Interviewer: The target is the bacterial ATP-dependent Clp protease adapter protein ClpS, with the sequence MTTPVATEQTQVEPTGAELGAEDRPWQTVVWNDPVNLMSYVTYVFQKLFGYSRDHATKLMLDVHHKGRAIVSSGSKEKVEADVTRLHAAGLWATMEQP

The starting nanobody is QVQLVESGGGLVQPGGSLRLSCAASGFTISSYVMGWFRQDPGKEREFVAALLVRVGRTAYADSVKGRFTISRDNAKNTLYLQMNNPKPEDTAVYYCARIWAFRGGRGYAEADYWGQGTQVTVSS

Predicted structure:
Amino acid sequence: MTTPVATEQTQVEPTGAELGAEDRPWQTVVWNDPVNLMSYVTYVFQKLFGYSRDHATKLMLDVHHKGRAIVSSGSKEKVEADVTRLHAAGLWATMEQP
Amino acid sequence: QVQLVESGGGLVQPGGSLRLSCAASGFTISSYVMGWFRQDPGKEREFVAALLVRVGRTAYADSVKGRFTISRDNAKNTLYLQMNNPKPEDTAVYYCARIWAFRGGRGYAEADYWGQGTQVTVSS
């Protein structure tokens, strides 16, 4: 039986409680954009991240009213992928590490 | 390590054209918002243009709209600024940058990485 443990030995740093510089969470930021409709932005957040309509709507309203929202977080690789998908959907997205 | 290296600056006559290049290494520009800024001595850096590299969406400062075009060559990991019909007020050091903050397409952006800059001088 093959288990999905094939990659844990290649990721020696860290598995949970400890944070070094490379382990601090990255954040995906979406910026306000006068071209995209609010309903489209809500849809993209639901489609890409699986958020409820209420949660996606709150994030969209933050983008619209506050100029930006943090829409996901995690490893550098996860956030790079999130940013890439947001760019493919035509949204202005960046990544940052607090 | 992230590096941005600008080239292509120099002297240009008003009404002429010049193309700036920015070779990026240490990351793939297609995953980022990239931009150009410029700076007069003693002043703060000024936003010029931004590109949502993957899909080609652009934003420009009002002062350069219709004259400058930001573009890229993803295969070369290189960003460009085509400067058409430059004016004496476009004289500045031009910087390539990776943008981490961007406000609504209205001339405000902040960058986390910068090139060393290339001088553009538009003769009067």

Designer: Every structure and binding effect we discuss is a computed prediction, with no measurement behind it.

Interviewer: Numbering each chain sequentially, what happens with the binder swaps p.Arg54Gly in CDR2 and p.Ile99Val in CDR3?

Designer: The pair is computed to be unfavorable relative to the starting design, our incumbent. Binder Arg54 rests against the target's helical residues Thr84, His87 and Ala88, while binder Ile99 only grazes target Thr94. Glycine leaves no side chain to cover that helix, which may contribute, but the variant cannot be placed reliably on ClpS.

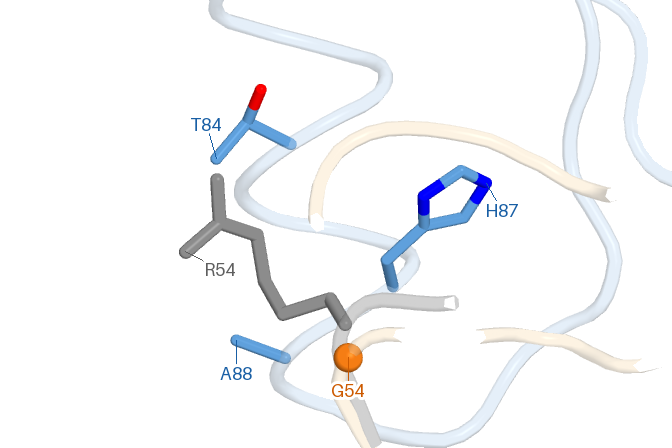
The p.Arg54Gly swap beside target Thr84, His87 and Ala88, with the old side chain gray, the new residue orange and target residues blue. In every panel, a dashed line is a polar contact in that particular model; the discussion ignores those that don't recur across predictions.

Interviewer: What about p.Ala50Ile in CDR2 with p.Trp100Leu in CDR3?

Designer: They are expected to reduce affinity sharply. In the incumbent, Ala50 brushes target Trp92, and the backbone of Trp100 hydrogen-bonds to target Thr94. The variant's binding position is uncertain. Leucine keeps the backbone atoms needed for that bond, so crowding by the branched isoleucine is a possibility, though neither swap is isolated.

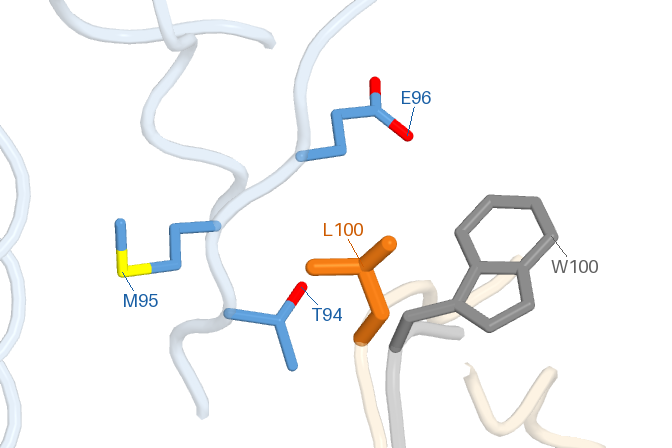
The p.Trp100Leu swap with target Thr94, Met95 and Glu96.

Interviewer: How does p.Leu51Trp, in CDR2, fare?

Designer: It is computed to be strongly unfavorable. Binder Leu51 hardly reaches target Trp92, and no dependable complex emerges with tryptophan. Contacts don't explain a loss this large; the bulky ring might disturb the nanobody's own packing.

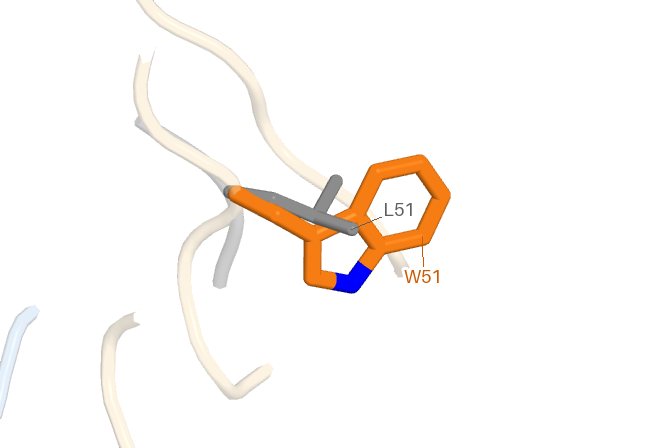
The p.Leu51Trp swap, with no target residue near enough to draw.

Interviewer: And its neighbor, with p.Ala50Ser alone?

Designer: That is expected to reduce affinity greatly. The binder's alanine lies at the edge of target Trp92, and serine's contacts are unresolved. A hydroxyl may be costly here if it gives up water without finding a hydrogen-bond partner.

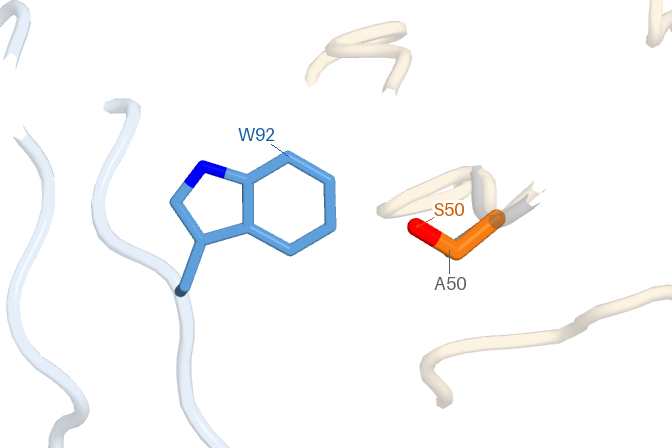
The p.Ala50Ser swap next to target Trp92.

Interviewer: What comes of p.Ser31Asn in CDR1 together with p.Arg54Ser?

Designer: This variant is computed to be unfavorable. Binder Ser31 makes only glancing contact with target Val83 and His87, whereas binder Arg54 lies along their helix. The new arrangement is uncertain, but serine, like glycine, may be too short at position 54 to cover that surface.

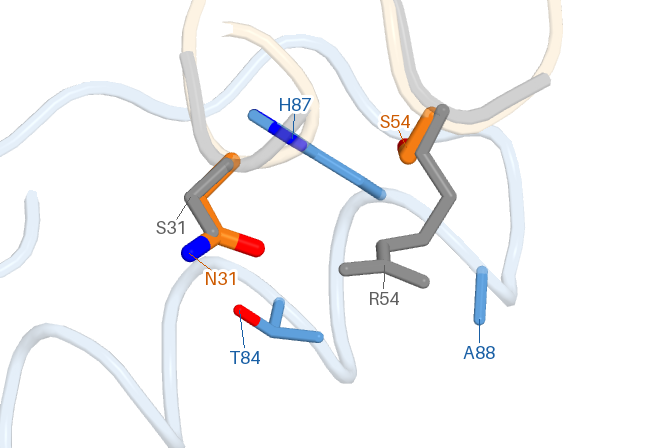
The p.Arg54Ser and p.Ser31Asn swaps with target Thr84, His87 and Ala88.

Interviewer: Suppose p.Arg57Tyr in CDR2 accompanies p.Ile99Leu?

Designer: Together they are expected to reduce affinity substantially. Binder Arg57 forms a salt bridge with target Asp33, hydrogen-bonds to the backbone of target Gly90 and leans on target Trp92. Tyrosine lacks arginine's charge and its several hydrogen-bond donors. That could matter, though there is no trustworthy pose to inspect and the swap at 99 may share responsibility.

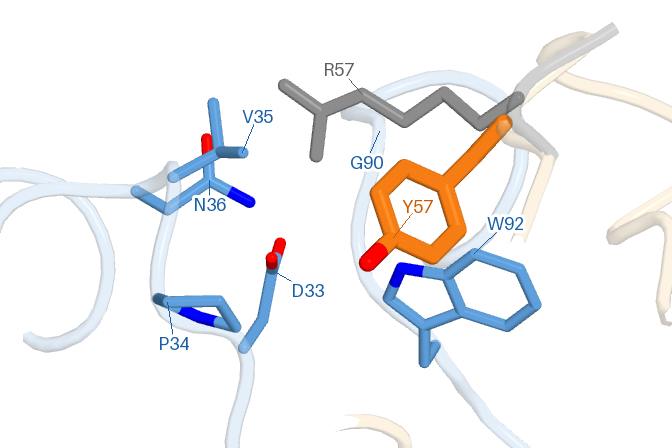
The p.Arg57Tyr swap among target Asp33, Asn36, Gly90 and Trp92.

Interviewer: How about p.Arg54Gly again, now with p.Phe102Tyr in CDR3?

Designer: The combination is computed to be highly unfavorable. It removes the binder side chain covering the target helix and adds a hydroxyl to a ring that meets target Trp92. With no settled placement for the variant, I can't apportion the loss.

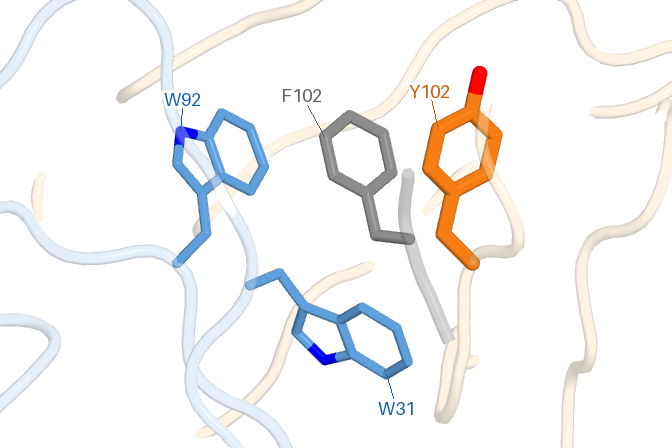
The p.Phe102Tyr swap beside target Trp31 and Trp92.

Interviewer: What do p.Ile99Val and p.Arg103Phe, both in CDR3, do?

Designer: They are expected to reduce affinity markedly. Binder Arg103 skims target Trp31 and Lys66, and binder Ile99 is similarly peripheral. Phenylalanine replaces a flexible, charged chain with a rigid ring, but its contacts are unknown, and the faint original ones don't explain the size of the drop.

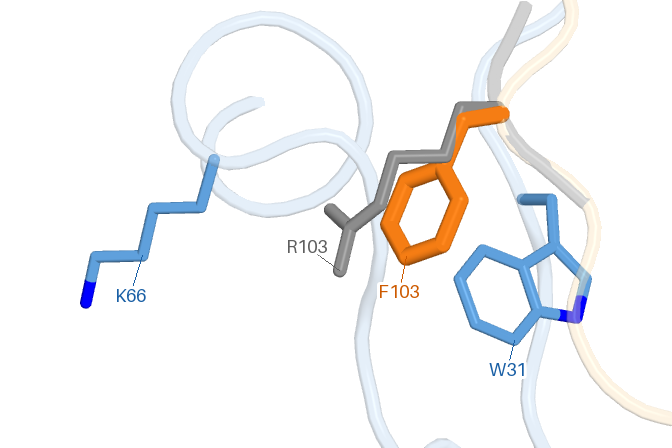
The p.Arg103Phe swap near target Trp31 and Lys66.

Interviewer: And p.Ile99Val by itself?

Designer: Alone, it is computed to be unfavorable. Valine is one carbon smaller, and the variant has no reliable docking position. Since binder Ile99 scarcely meets target Thr94, I'd infer a role in supporting the CDR3 loop.

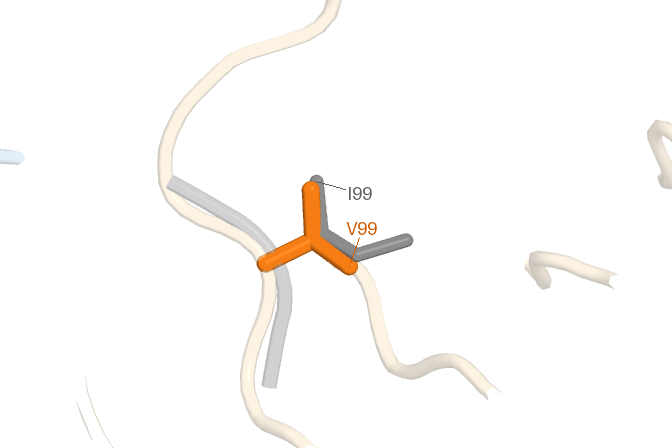
The p.Ile99Val swap, with no target residue within drawing range.

Interviewer: What is the prediction for p.Thr58Arg in CDR2?

Designer: It is expected to reduce affinity. Binder Thr58 has only marginal contact with target Trp92, and where the longer, charged arginine would sit is unclear. The contacts offer no explanation.

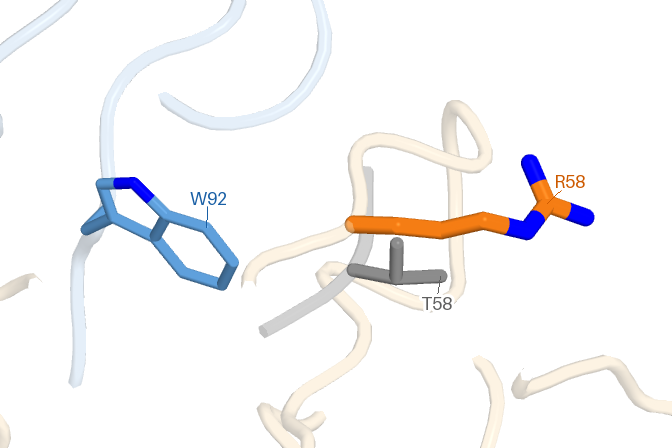
The p.Thr58Arg swap with target Trp92.

Interviewer: What happens with p.Arg54Leu?

Designer: This swap is computed to be strongly favorable, and the variant becomes the incumbent. Binder Leu54 keeps the packing against target His87 and Ala88 while giving up Thr84, and binder Ala50 now settles against target Trp92. The helical patch seems to suit a nonpolar side chain of some size. Leucine offers that without arginine's charge, whereas glycine and serine offer little surface.

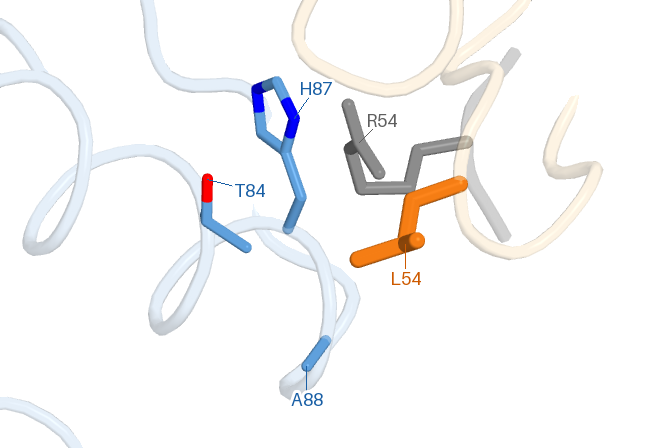
The p.Arg54Leu swap beside target Thr84, His87 and Ala88.

Interviewer: On that background, how do p.Tyr32Arg in CDR1 and p.Phe102Asn fare?

Designer: They are expected to reduce affinity severely. In the incumbent, Phe102 lies against both target Trp31 and Trp92, while Tyr32 just reaches target His87. The variant's pose is uncertain, but a small polar amide is probably a poor substitute for a ring touching two tryptophans. The added charge at 32 could also contribute.

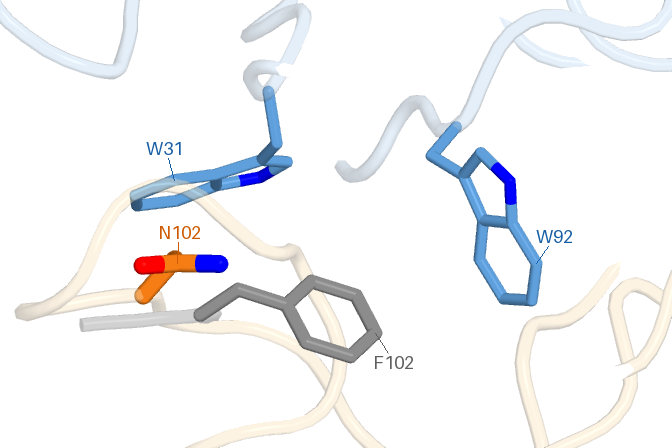
The p.Phe102Asn swap with target Trp31 and Trp92.

Interviewer: And p.Tyr32Ser with p.Val55Thr in CDR2?

Designer: That pair is computed to be very unfavorable. Binder Val55 sits against target Ala88, and threonine puts a hydroxyl where a methyl was, while serine removes the binder ring near target His87. Added polarity at the helix may hurt, though no convincing complex is available to show it.

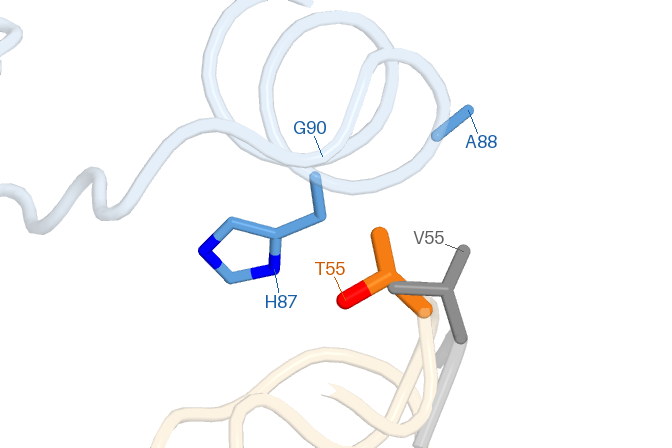
The p.Val55Thr swap near target His87, Ala88 and Gly90.

Interviewer: What about p.Val33Ile in CDR1 with p.Trp100Phe?

Designer: These are expected to enhance affinity greatly, so both join Leu54 in the incumbent. Binder Ile33 contacts target Trp92, as valine does. Binder Phe100 retains the backbone hydrogen bond to target Thr94 but drops tryptophan's contact with target Glu96. Elsewhere, binder Arg103 now rests on target Trp31. Isoleucine's extra carbon may improve the fit, or the smaller ring may let CDR3 settle; neither swap can take the credit alone.

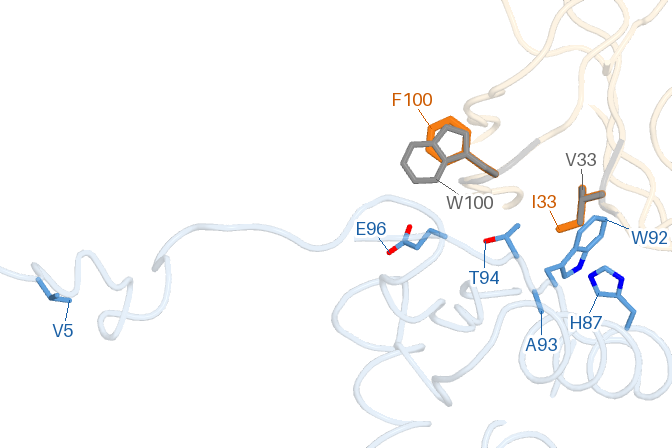
The p.Val33Ile and p.Trp100Phe swaps with target His87, Trp92, Thr94 and Glu96.

Interviewer: How does p.Ala50Leu with p.Arg103Val compare?

Designer: It is computed to be far less favorable than the incumbent. Binder Leu50 still meets target Trp92, but binder Phe102 loses its hold on that ring. Binder Val103 makes no lasting contact, forfeiting arginine's packing on target Trp31. Leucine may crowd the tryptophan site. Taken with the isoleucine and serine variants, this suggests position 50 suits something both small and nonpolar.

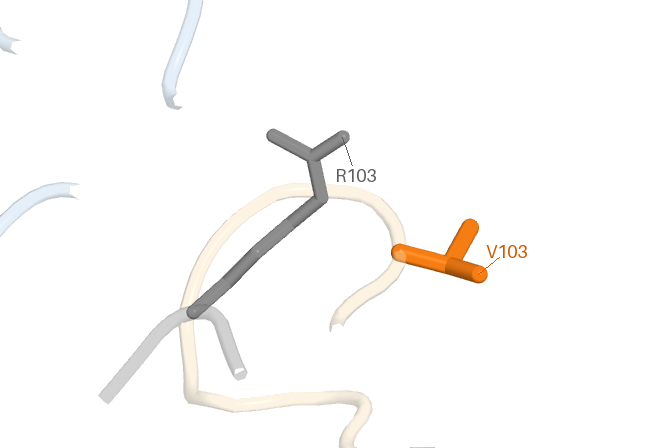
The p.Arg103Val swap, with no target residue close enough to show.

Interviewer: What follows from p.Tyr32Val and p.Phe100Leu?

Designer: Affinity is expected to stay about the same, and the incumbent stands. Binder Val32 grazes target His87 as tyrosine does, and binder Leu100 preserves the backbone bond to target Thr94. Neither ring appears essential here. That points toward Ile50 as the trouble in the earlier Leu100 variant, although the background differs.

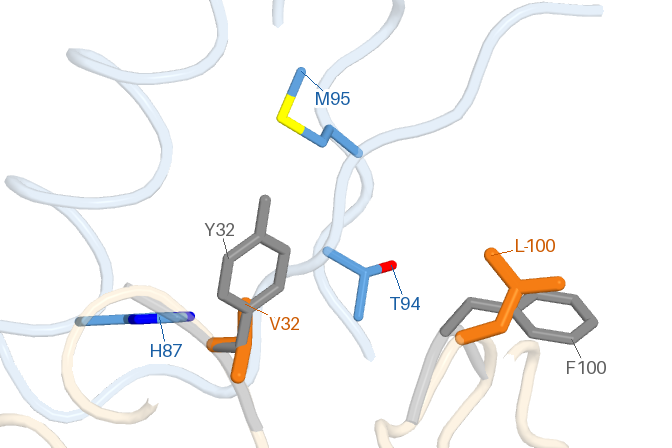
The p.Phe100Leu and p.Tyr32Val swaps with target His87, Thr94 and Met95.

Interviewer: And p.Thr58Phe with p.Arg103Ile?

Designer: The variant is computed to be unfavorable. Binder Phe58 engages target Trp92 no more than threonine does. Binder Ile103 only brushes target Trp31, Asn32 and Gly67, and binder Phe102 also loses its packing on Trp31. Shorter, branched side chains at 103 may lack arginine's reach, though reach alone wouldn't explain the earlier phenylalanine variant.

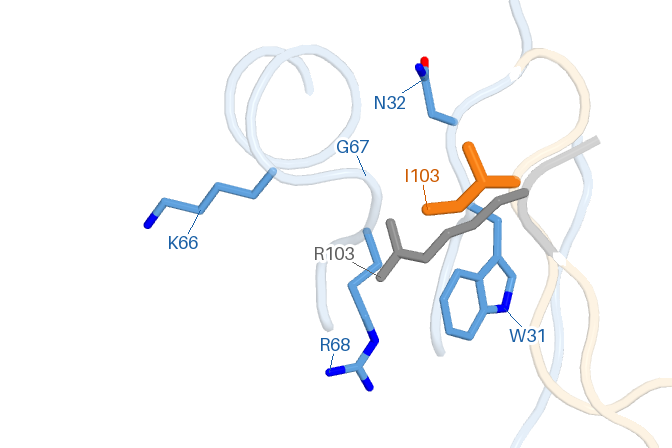
The p.Arg103Ile swap near target Trp31, Asn32 and Gly67.

Interviewer: What about p.Phe102Tyr with p.Gly105Ser in CDR3?

Designer: The pair is expected to enhance affinity, and both enter the incumbent. Binder Tyr102 keeps contact with target Trp31 and Trp92, while binder Ser105 lightly touches target Asn32 as well as Pre-existing neighbor Pro34. Binder Arg57 loses its salt bridge to target Asp33, so the contacts don't readily explain the gain. Serine might stiffen the loop. Tyrosine is evidently tolerated here, suggesting that its earlier showing depends on the accompanying Gly54 or on that background.

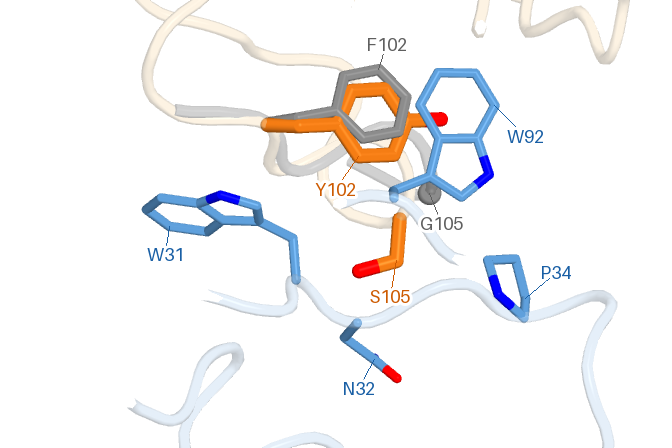
The p.Phe102Tyr and p.Gly105Ser swaps with target Trp31, Asn32, Pro34 and Trp92.

Interviewer: Which design is best overall?

Designer: The one carrying p.Val33Ile, p.Arg54Leu, p.Trp100Phe, p.Phe102Tyr and p.Gly105Ser. It is computed to be far more favorable than the start, with a confidently predicted interface. Its sequence is QVQLVESGGGLVQPGGSLRLSCAASGFTISSYIMGWFRQDPGKEREFVAALLVLVGRTAYADSVKGRFTISRDNAKNTLYLQMNNPKPEDTAVYYCARIFAYRGSRGYAEADYWGQGTQVTVSS

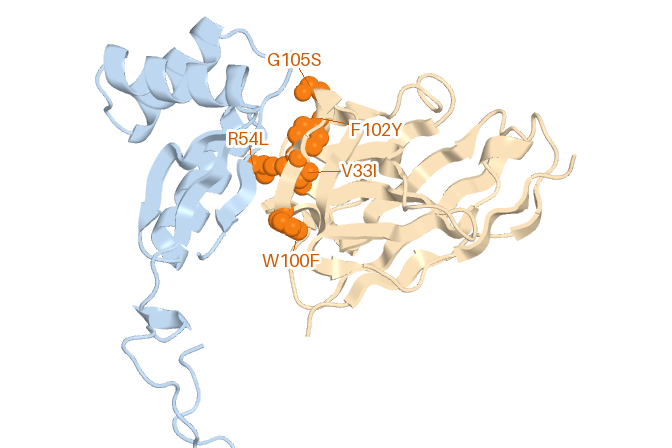
The whole final complex, with the target pale blue, the binder pale orange and side chains that differ from the start as orange spheres.

Interviewer: So what does this target want from a binder?

Designer: The predictions favor close, largely nonpolar coverage of two tryptophans and a neighboring helix. Target Trp92 is surrounded by binder Ile33, Ala50, Leu52, Ala59 and Tyr102, and target Trp31 by binder Ala101, Tyr102 and Arg103. An aromatic ring at 102 spans both, with alanine preferred at 50 and arginine at 103, although the evidence at 102 and 103 comes from paired swaps.

At the helix, target His87 and Ala88 suit the binder's aliphatic Leu52, Leu54 and Val55, and leucine at 54 is the clearest single predicted gain. Polar anchors come from binder Arg57, which hydrogen-bonds to target Asn36 and the Gly90 backbone, and from the backbone of binder position 100, which bonds to target Thr94 with either phenylalanine or leucine in place.

The predictions argue against bulk or polarity at binder position 50, tiny residues at 54 and, more tentatively, small polar ones at 55 and 102. They also favor keeping binder Leu51, Thr58 and Ile99: each has little contact with ClpS, yet a single swap at each is expected to reduce affinity.